Mutations in an antibody Fv designed against a Rickettsiales isomerase

The binder covers a surface of Rickettsiales 5-carboxymethyl-2-hydroxymuconate Delta-isomerase formed mainly by two helices and their adjoining loops, where nonpolar side chains lie among polar and charged ones.

Target sequence: MPHAVIEYTTNVNYPTEFAKITQIVHNVMIQSKLFSVKDIKTRSHKIDDFLLGEKGRQGSFVHVTIYLLEGRTILQKQTLSETLLEALQAPLINVDQLTINIQEIVKDTYRKHVRS

Starting Fv: VH: QVQLVQSGAEVKKPGSSVKVSCKASGGTFDSSNGGWVRQAPGQGLEWVGSVQPYLDTANYARKFQGRVTITADKSSNIAYMELTSLRFEDTAVYYCARAGEIEEDEDIQGLIDGLGVWGQGTTVTVSS VL: QSALTQPPSASGSPGQSVTISCTGTYNDDRYPDAISWYQQHAGKVPKLMIFEATKRLSGVPDRFSGSKSGNTASLTVSGLQAEDEADYYCSSARGFFKYVVFGGGTKLTVL

The two are predicted to dock like this:
Amino acid sequence: MPHAVIEYTTNVNYPTEFAKITQIVHNVMIQSKLFSVKDIKTRSHKIDDFLLGEKGRQGSFVHVTIYLLEGRTILQKQTLSETLLEALQAPLINVDQLTINIQEIVKDTYRKHVRS
Amino acid sequence: QVQLVQSGAEVKKPGSSVKVSCKASGGTFDSSNGGWVRQAPGQGLEWVGSVQPYLDTANYARKFQGRVTITADKSSNIAYMELTSLRFEDTAVYYCARAGEIEEDEDIQGLIDGLGVWGQGTTVTVSS
Amino acid sequence: QSALTQPPSASGSPGQSVTISCTGTYNDDRYPDAISWYQQHAGKVPKLMIFEATKRLSGVPDRFSGSKSGNTASLTVSGLQAEDEADYYCSSARGFFKYVVFGGGTKLTVL
């Protein structure tokens, strides 16, 4: 753990390649110092079938979910989501809604294997 | 734990520059979760600024903008603060400081949201 | 930019309680402040005492406590002892130390 998962609608002309958005999120995760760098997993999923409120298919959004183990403070999680939002404002200028969610994972049910 | 060791005292003339180093031992310091603080004689603590090397950004307190450059190597244990166009009021002790660590298991790491580790300070004296 | 206001001095007798205020803490629901308190004895480097407004750093006596209400943070020192005589600073940090400000400091005198 952690996992950063980005979902984005395909109806936007993004000002940069979306791989660079994925890299920005990854770099914020590193910068936060909340995680071991080797464990940070960041990915994006393009979303072809979406609706946004009354705009429907004309609306656009990017949603970022950060999965992390329980044990961080509420302030650390708030700072992480704030920093992600700040870092993504300019590169996602053409997106109607940008949202960030921090999701805790229960430590006792999490398992990891690292290939030696 | 982490210890921060700073470069030695400096005596400088007005209009010149100073570059203070900060080396971490027993841990890392790349200015990513910390920064620089100064204290003039008989005065309070004053934030100078920090850098976010993984974001390629820097943030300096307004009174230092245009005169200060803070650098850190992403893989280095050494950070630097350079202050140019020195004035008499820049006479101060300059500290590097970083967040302290919370005890973690192998899957959880974290830093507290306070400056828990301080360098010994570097006295910079600006005189003619 | 934002300023943190502390009283310049505070005093108390041994065994009493003293509270030091820090007003002007940032109170934006989307951009929370990390409030810290530092103790500095004359000629020494500052020492972190309280982080996240209320949490004591390991090794700090429990007679030091922090609180926050609205835009005012407070440090309370109960059971005052001679060694508590020092300067005390509050600090507000945001964005993993991207934006930091210190209060002007409070000189605590033990009578």

Binder residues carry H: for the heavy chain or L: for the light chain, and target residues have no prefix. Numbering is sequential along each chain. All structures and outcomes here are model predictions, untested by experiment. Each round makes one mutation in the reference, meaning the best design so far.

In round 1, if the binder is given L:F96I, it is predicted to bind far less strongly. The CDR-L3 phenylalanine rests against S32, T79, L80 and T83, bridging both helices, whereas the isoleucine variant cannot be placed reliably on the target. A smaller, branched side chain probably cannot replace the broad ring, and the starting design remains the reference.

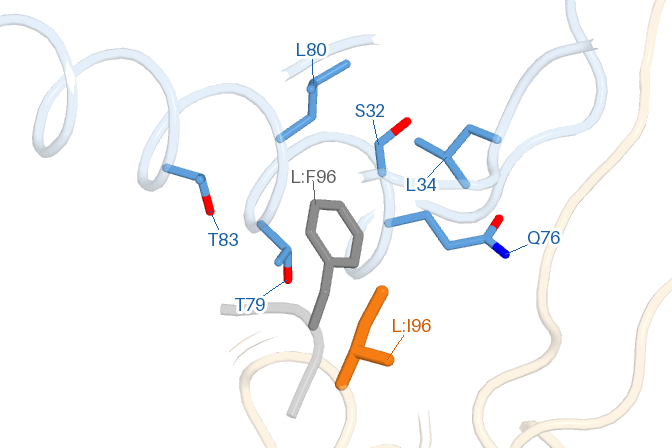
L:F96I near S32, T79, L80 and T83, with the old side chain in gray, the new one in orange and target residues in blue. These views use one predicted model apiece and draw its polar contacts as dashes; only those that persist from model to model count as bonds in the text.

Introduced in round 2, H:L55Q is a large setback for predicted binding. This CDR-H2 leucine lies against N27, V28 and Q31 on one helix, and with glutamine no dependable binding arrangement emerges. The likely cause is that an amide is a poor partner for the nonpolar surface around V28. Leucine stays.

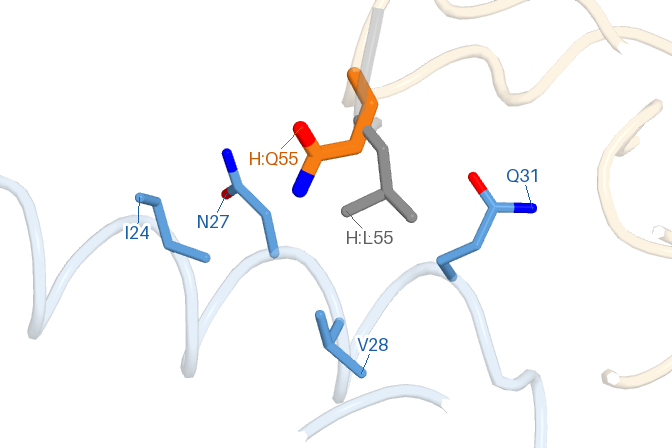
H:L55Q, laid onto the earlier design's pose, beside I24, N27, V28 and Q31.

In round 3, H:D113L renders the binder more potent in modelled binding. The CDR-H3 aspartate touches only L75, while leucine reaches both L75 and Q76. Elsewhere in the loop, H:D107 gains contact with L69 and H:I108 loses contact with K107. A hydrocarbon side chain plausibly suits L75 better than a carboxylate, which is costly to shield from water. The variant becomes the reference.

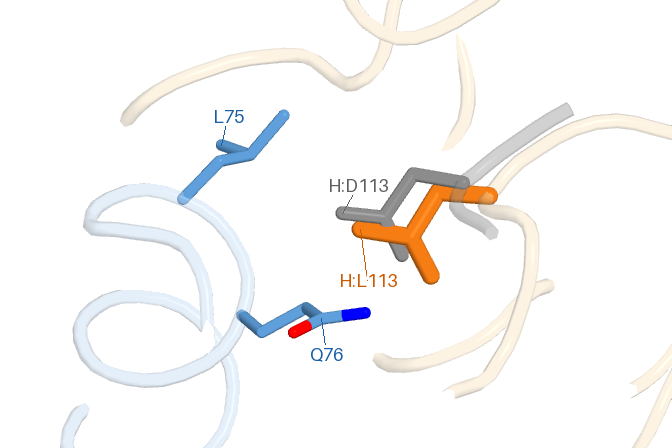
H:D113L with L75 and Q76.

The H:Q109P variant of round 4 is expected to bind more strongly. The CDR-H3 glutamine touches S36 and hydrogen-bonds to its backbone, whereas proline sits against the nonpolar L34 and F35. H:E106 gains a backbone hydrogen bond with S36 and a salt bridge with K38, and H:D107 gains a backbone hydrogen bond with R72. Proline may both add nonpolar contact and hold the loop in a shape that suits its neighbours. It is carried forward.

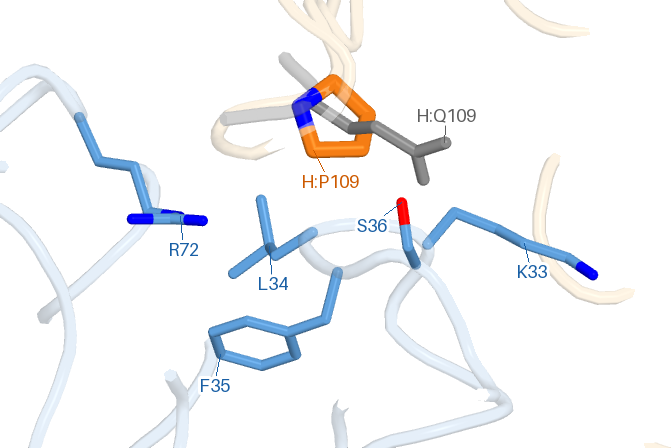
H:Q109P beside L34, F35, S36 and R72.

Following H:L113G in round 5, the target is predicted to be bound far worse than by the reference. Glycine keeps no lasting contact where leucine met L75 and Q76. The salt bridge from H:E106 to K38 also goes, as do the contacts of H:L111 with L34 and Q76. Together with round 3, this suggests that nonpolar bulk here covers L75 and steadies CDR-H3. Leucine is retained.

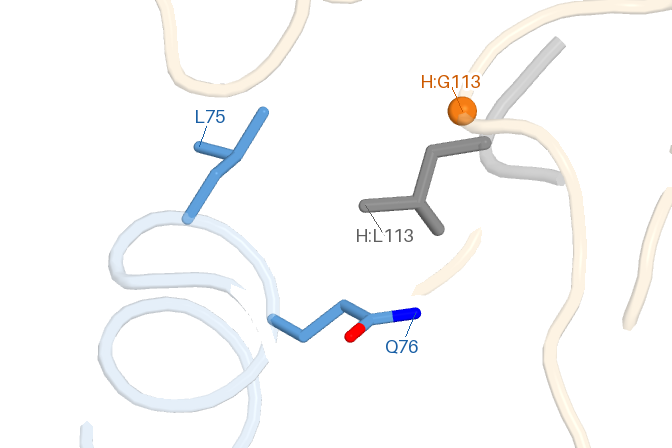
H:L113G with L75 and Q76.

In round 6, H:Q52A hinders computed binding and is dropped. Alanine at this CDR-H2 position still touches Q31, as glutamine does, but H:N33 loses contact with K33 and L:Y99 loses a hydrogen bond to E86. The cost may come from a shift in how the Fv sits, since the local contact does not explain it.

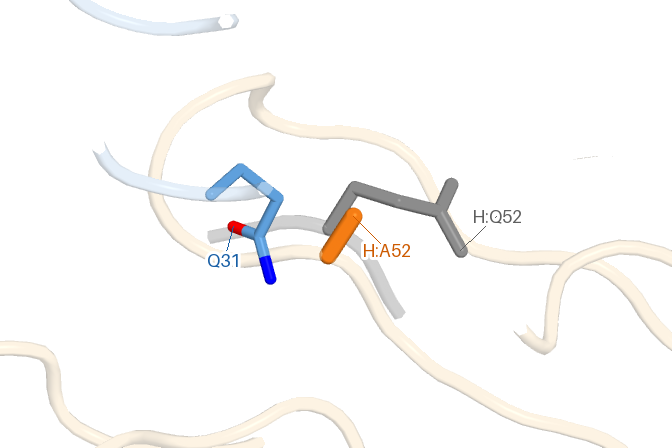
H:Q52A next to Q31.

If the binder instead takes H:Q52N, in round 7, it is expected to bind far less strongly. Asparagine only grazes Q31, H:Y54 loses its backbone hydrogen bond with that residue, and H:L111 leaves L34. Since the still smaller alanine costs less, length alone cannot be the reason. The shorter amide may put polar atoms where they fit poorly. Glutamine stays.

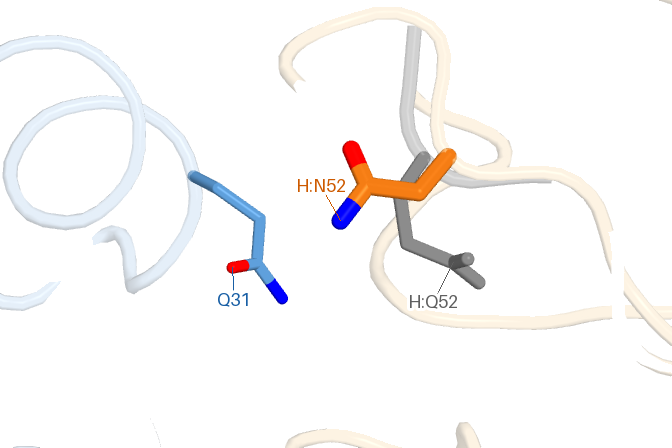
H:Q52N next to Q31.

Introduced in round 8, L:E52L is a large setback for modelled binding. The CDR-L2 glutamate hydrogen-bonds to T73 and lies against T73 and L75, but the leucine variant has no trustworthy placement. Leucine cannot make that hydrogen bond, which may be why it suits H:113 but not this other neighbour of L75. The reference is unchanged.

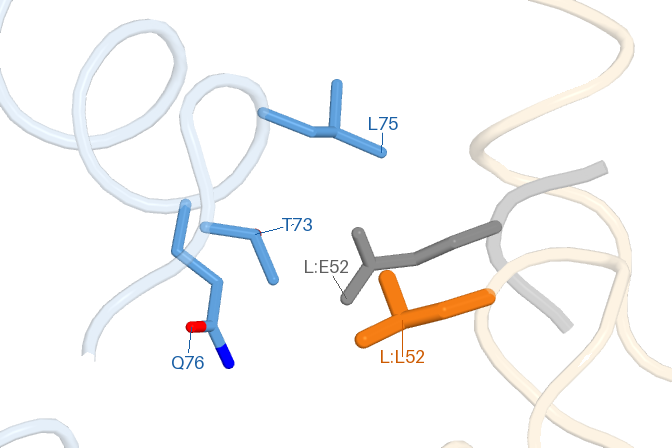
L:E52L near T73, L75 and Q76.

In round 9, L:G95N is predicted to render the binder more potent. The CDR-L3 glycine only brushes T79 and T83, while asparagine forms a hydrogen bond with E86. In CDR-H1, H:S32 gains contact with K33 and H:N33 gains a hydrogen bond to the backbone of Q31. Another donor for the E86 carboxylate is a plausible source of the gain, and the mutation joins the reference.

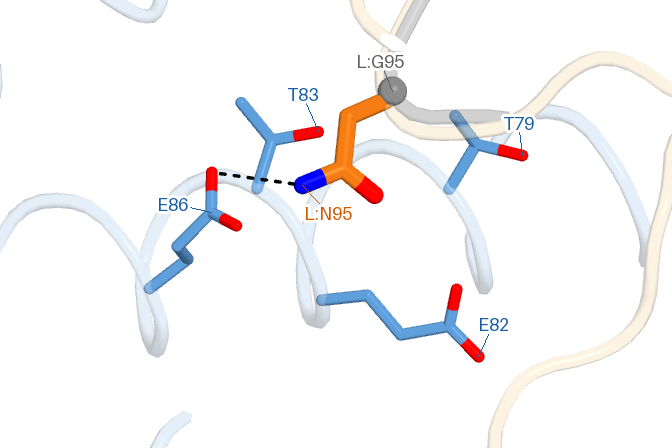
L:G95N with T79, E82, T83 and E86.

The H:Y54K variant of round 10 is expected to bind far less strongly. In CDR-H2, tyrosine lies against I30 and Q31 and has backbone hydrogen bonds with N27 and Q31. Lysine still touches N27 and Q31 but loses I30 and the bond with Q31, and CDR-H1 also loses hydrogen bonds as its contacts rearrange. The ring probably covers this helix better than a flexible, charged chain, so tyrosine stays.

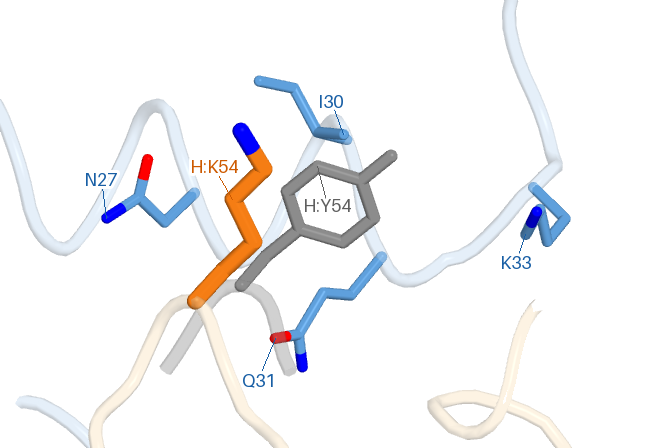
H:Y54K beside N27, I30, Q31 and K33.

Following H:D105Y in round 11, computed binding is worse than that of the reference. This CDR-H3 position trades a salt bridge with K107 for contact with G71, and other losses include the backbone hydrogen bond between H:E106 and S36. Laying a ring against glycine apparently does not repay the lost charge pair. The mutation is dropped.

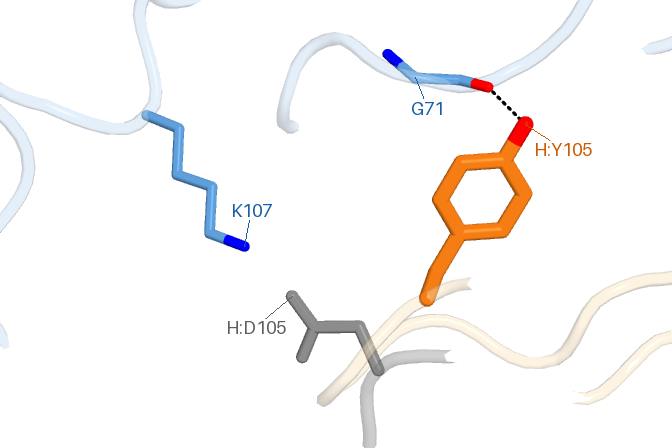
H:D105Y with G71 and K107.

In round 12, L:Y99S greatly hinders predicted binding. The CDR-L3 tyrosine both rests on E86 and hydrogen-bonds to it, while serine makes no persistent contact. L:N95 also loses its bond to E86, and several heavy-chain contacts shift. Serine keeps a hydroxyl but is probably too short to bring it to the carboxylate. Tyrosine is retained.

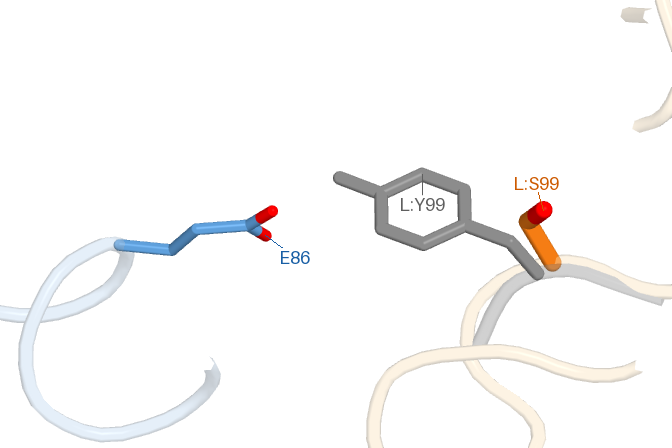
L:Y99S near E86.

If the binder is given H:L55A, in round 13, it is predicted to bind far less strongly. Leucine covers N27 and V28 in the current reference, whereas alanine only skims Q31, and H:S32 and H:N33 each lose a hydrogen bond. With both glutamine and alanine faring badly, the position seems to need size as well as nonpolar character. Leucine stays.

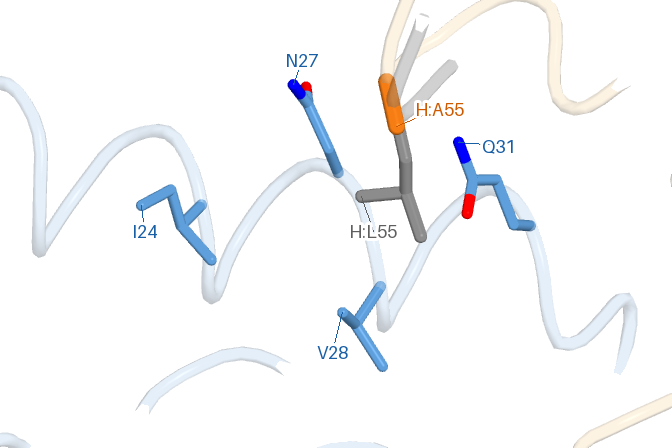
H:L55A beside I24, N27, V28 and Q31.

Introduced in round 14, L:Y99L is a large setback for computed binding and is discarded. Leucine gives up the tyrosine's hold on E86 without finding a stable partner, and among other shifts H:L111 moves from L34 to K33. Read with the serine result, this suggests that neither bulk nor a hydroxyl suffices alone, and that tyrosine works by carrying a donor at the end of a long, rigid side chain.

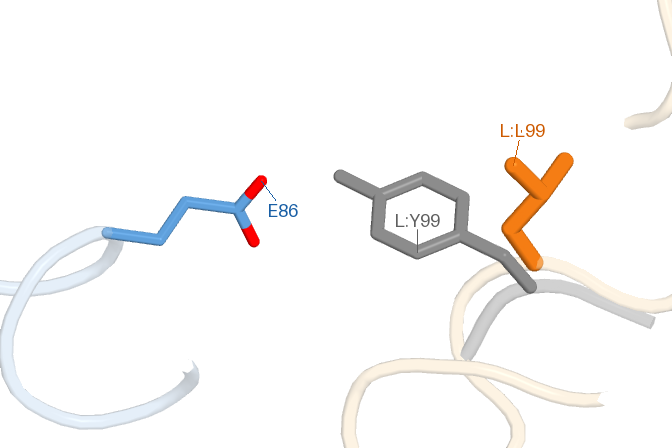
L:Y99L near E86.

In round 15, H:S32F leaves predicted potency about the same. The CDR-H1 serine hydrogen-bonds to Q31 and touches K33. Phenylalanine makes only glancing contact with Q31, and the salt bridge from H:D30 to K33 disappears. The contacts do not explain why these losses cost so little. The reference is kept.

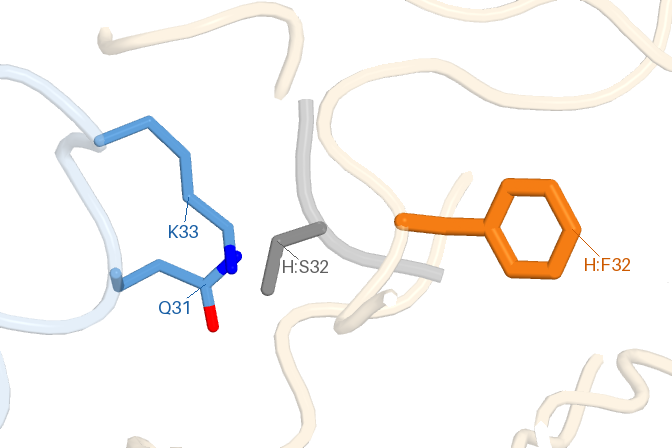
H:S32F with Q31 and K33.

The H:S32T variant of round 16 is expected to bind about as strongly as the reference. Threonine lies against Q31 and makes a backbone hydrogen bond with it, in place of the serine's contacts with Q31 and K33. The position appears tolerant of both a conservative change and a bulky one, and serine stays.

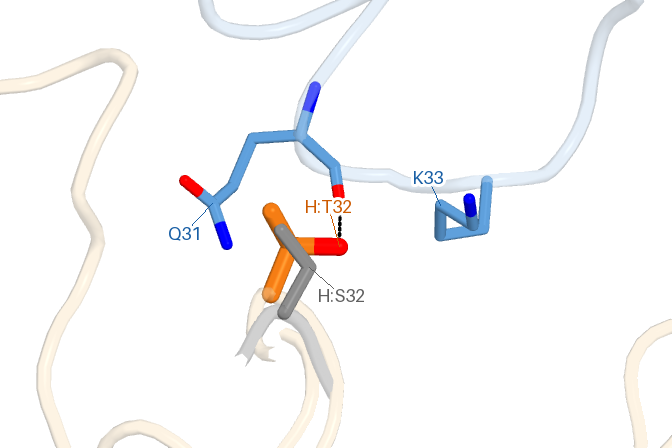
H:S32T with Q31 and K33.

The best design overall is H:D113L/H:Q109P/L:G95N. It is predicted to bind far better than the starting Fv, and its interface is modelled with confidence.

Final Fv: VH: QVQLVQSGAEVKKPGSSVKVSCKASGGTFDSSNGGWVRQAPGQGLEWVGSVQPYLDTANYARKFQGRVTITADKSSNIAYMELTSLRFEDTAVYYCARAGEIEEDEDIPGLILGLGVWGQGTTVTVSS VL: QSALTQPPSASGSPGQSVTISCTGTYNDDRYPDAISWYQQHAGKVPKLMIFEATKRLSGVPDRFSGSKSGNTASLTVSGLQAEDEADYYCSSARNFFKYVVFGGGTKLTVL

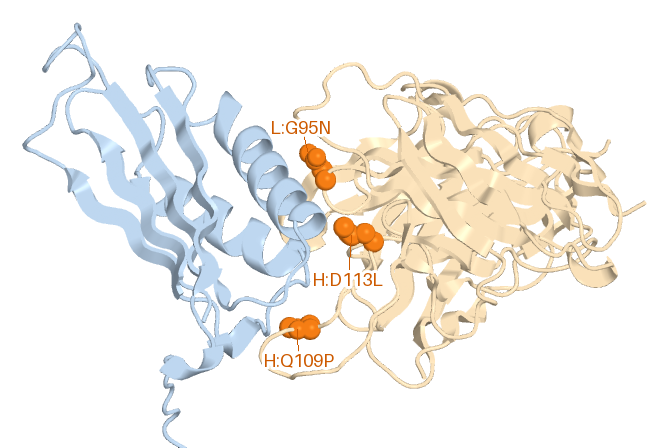
The whole final complex, with the target in pale blue, the binder in pale orange and the side chains of H:D113L/H:Q109P/L:G95N as orange spheres.

Against this target, the predictions favor substantial nonpolar or aromatic side chains on the helices and the loop between their contact patches: L:F96 between S32 and L80, H:Y54 on I30 and Q31, H:L55 on N27 and V28, H:L113 on L75 and Q76, and H:P109 on L34 and F35. Around these, they favor polar groups with enough reach. E86 takes hydrogen bonds from L:N95 and L:Y99 and a salt bridge from L:K98, T73 pairs with L:E52, and Q31 is best met by glutamine among the residues tried at H:52. The acidic H:D105, H:E106 and H:D107 pair with K107, K38 and K112, although only H:D105 is probed by mutation.

H:32 leaves room for variation. Elsewhere, the predictions argue against shrinking the nonpolar anchors or making them polar, replacing the aromatic rings, and trading the polar partners of T73, E86 or K107 for hydrophobic bulk.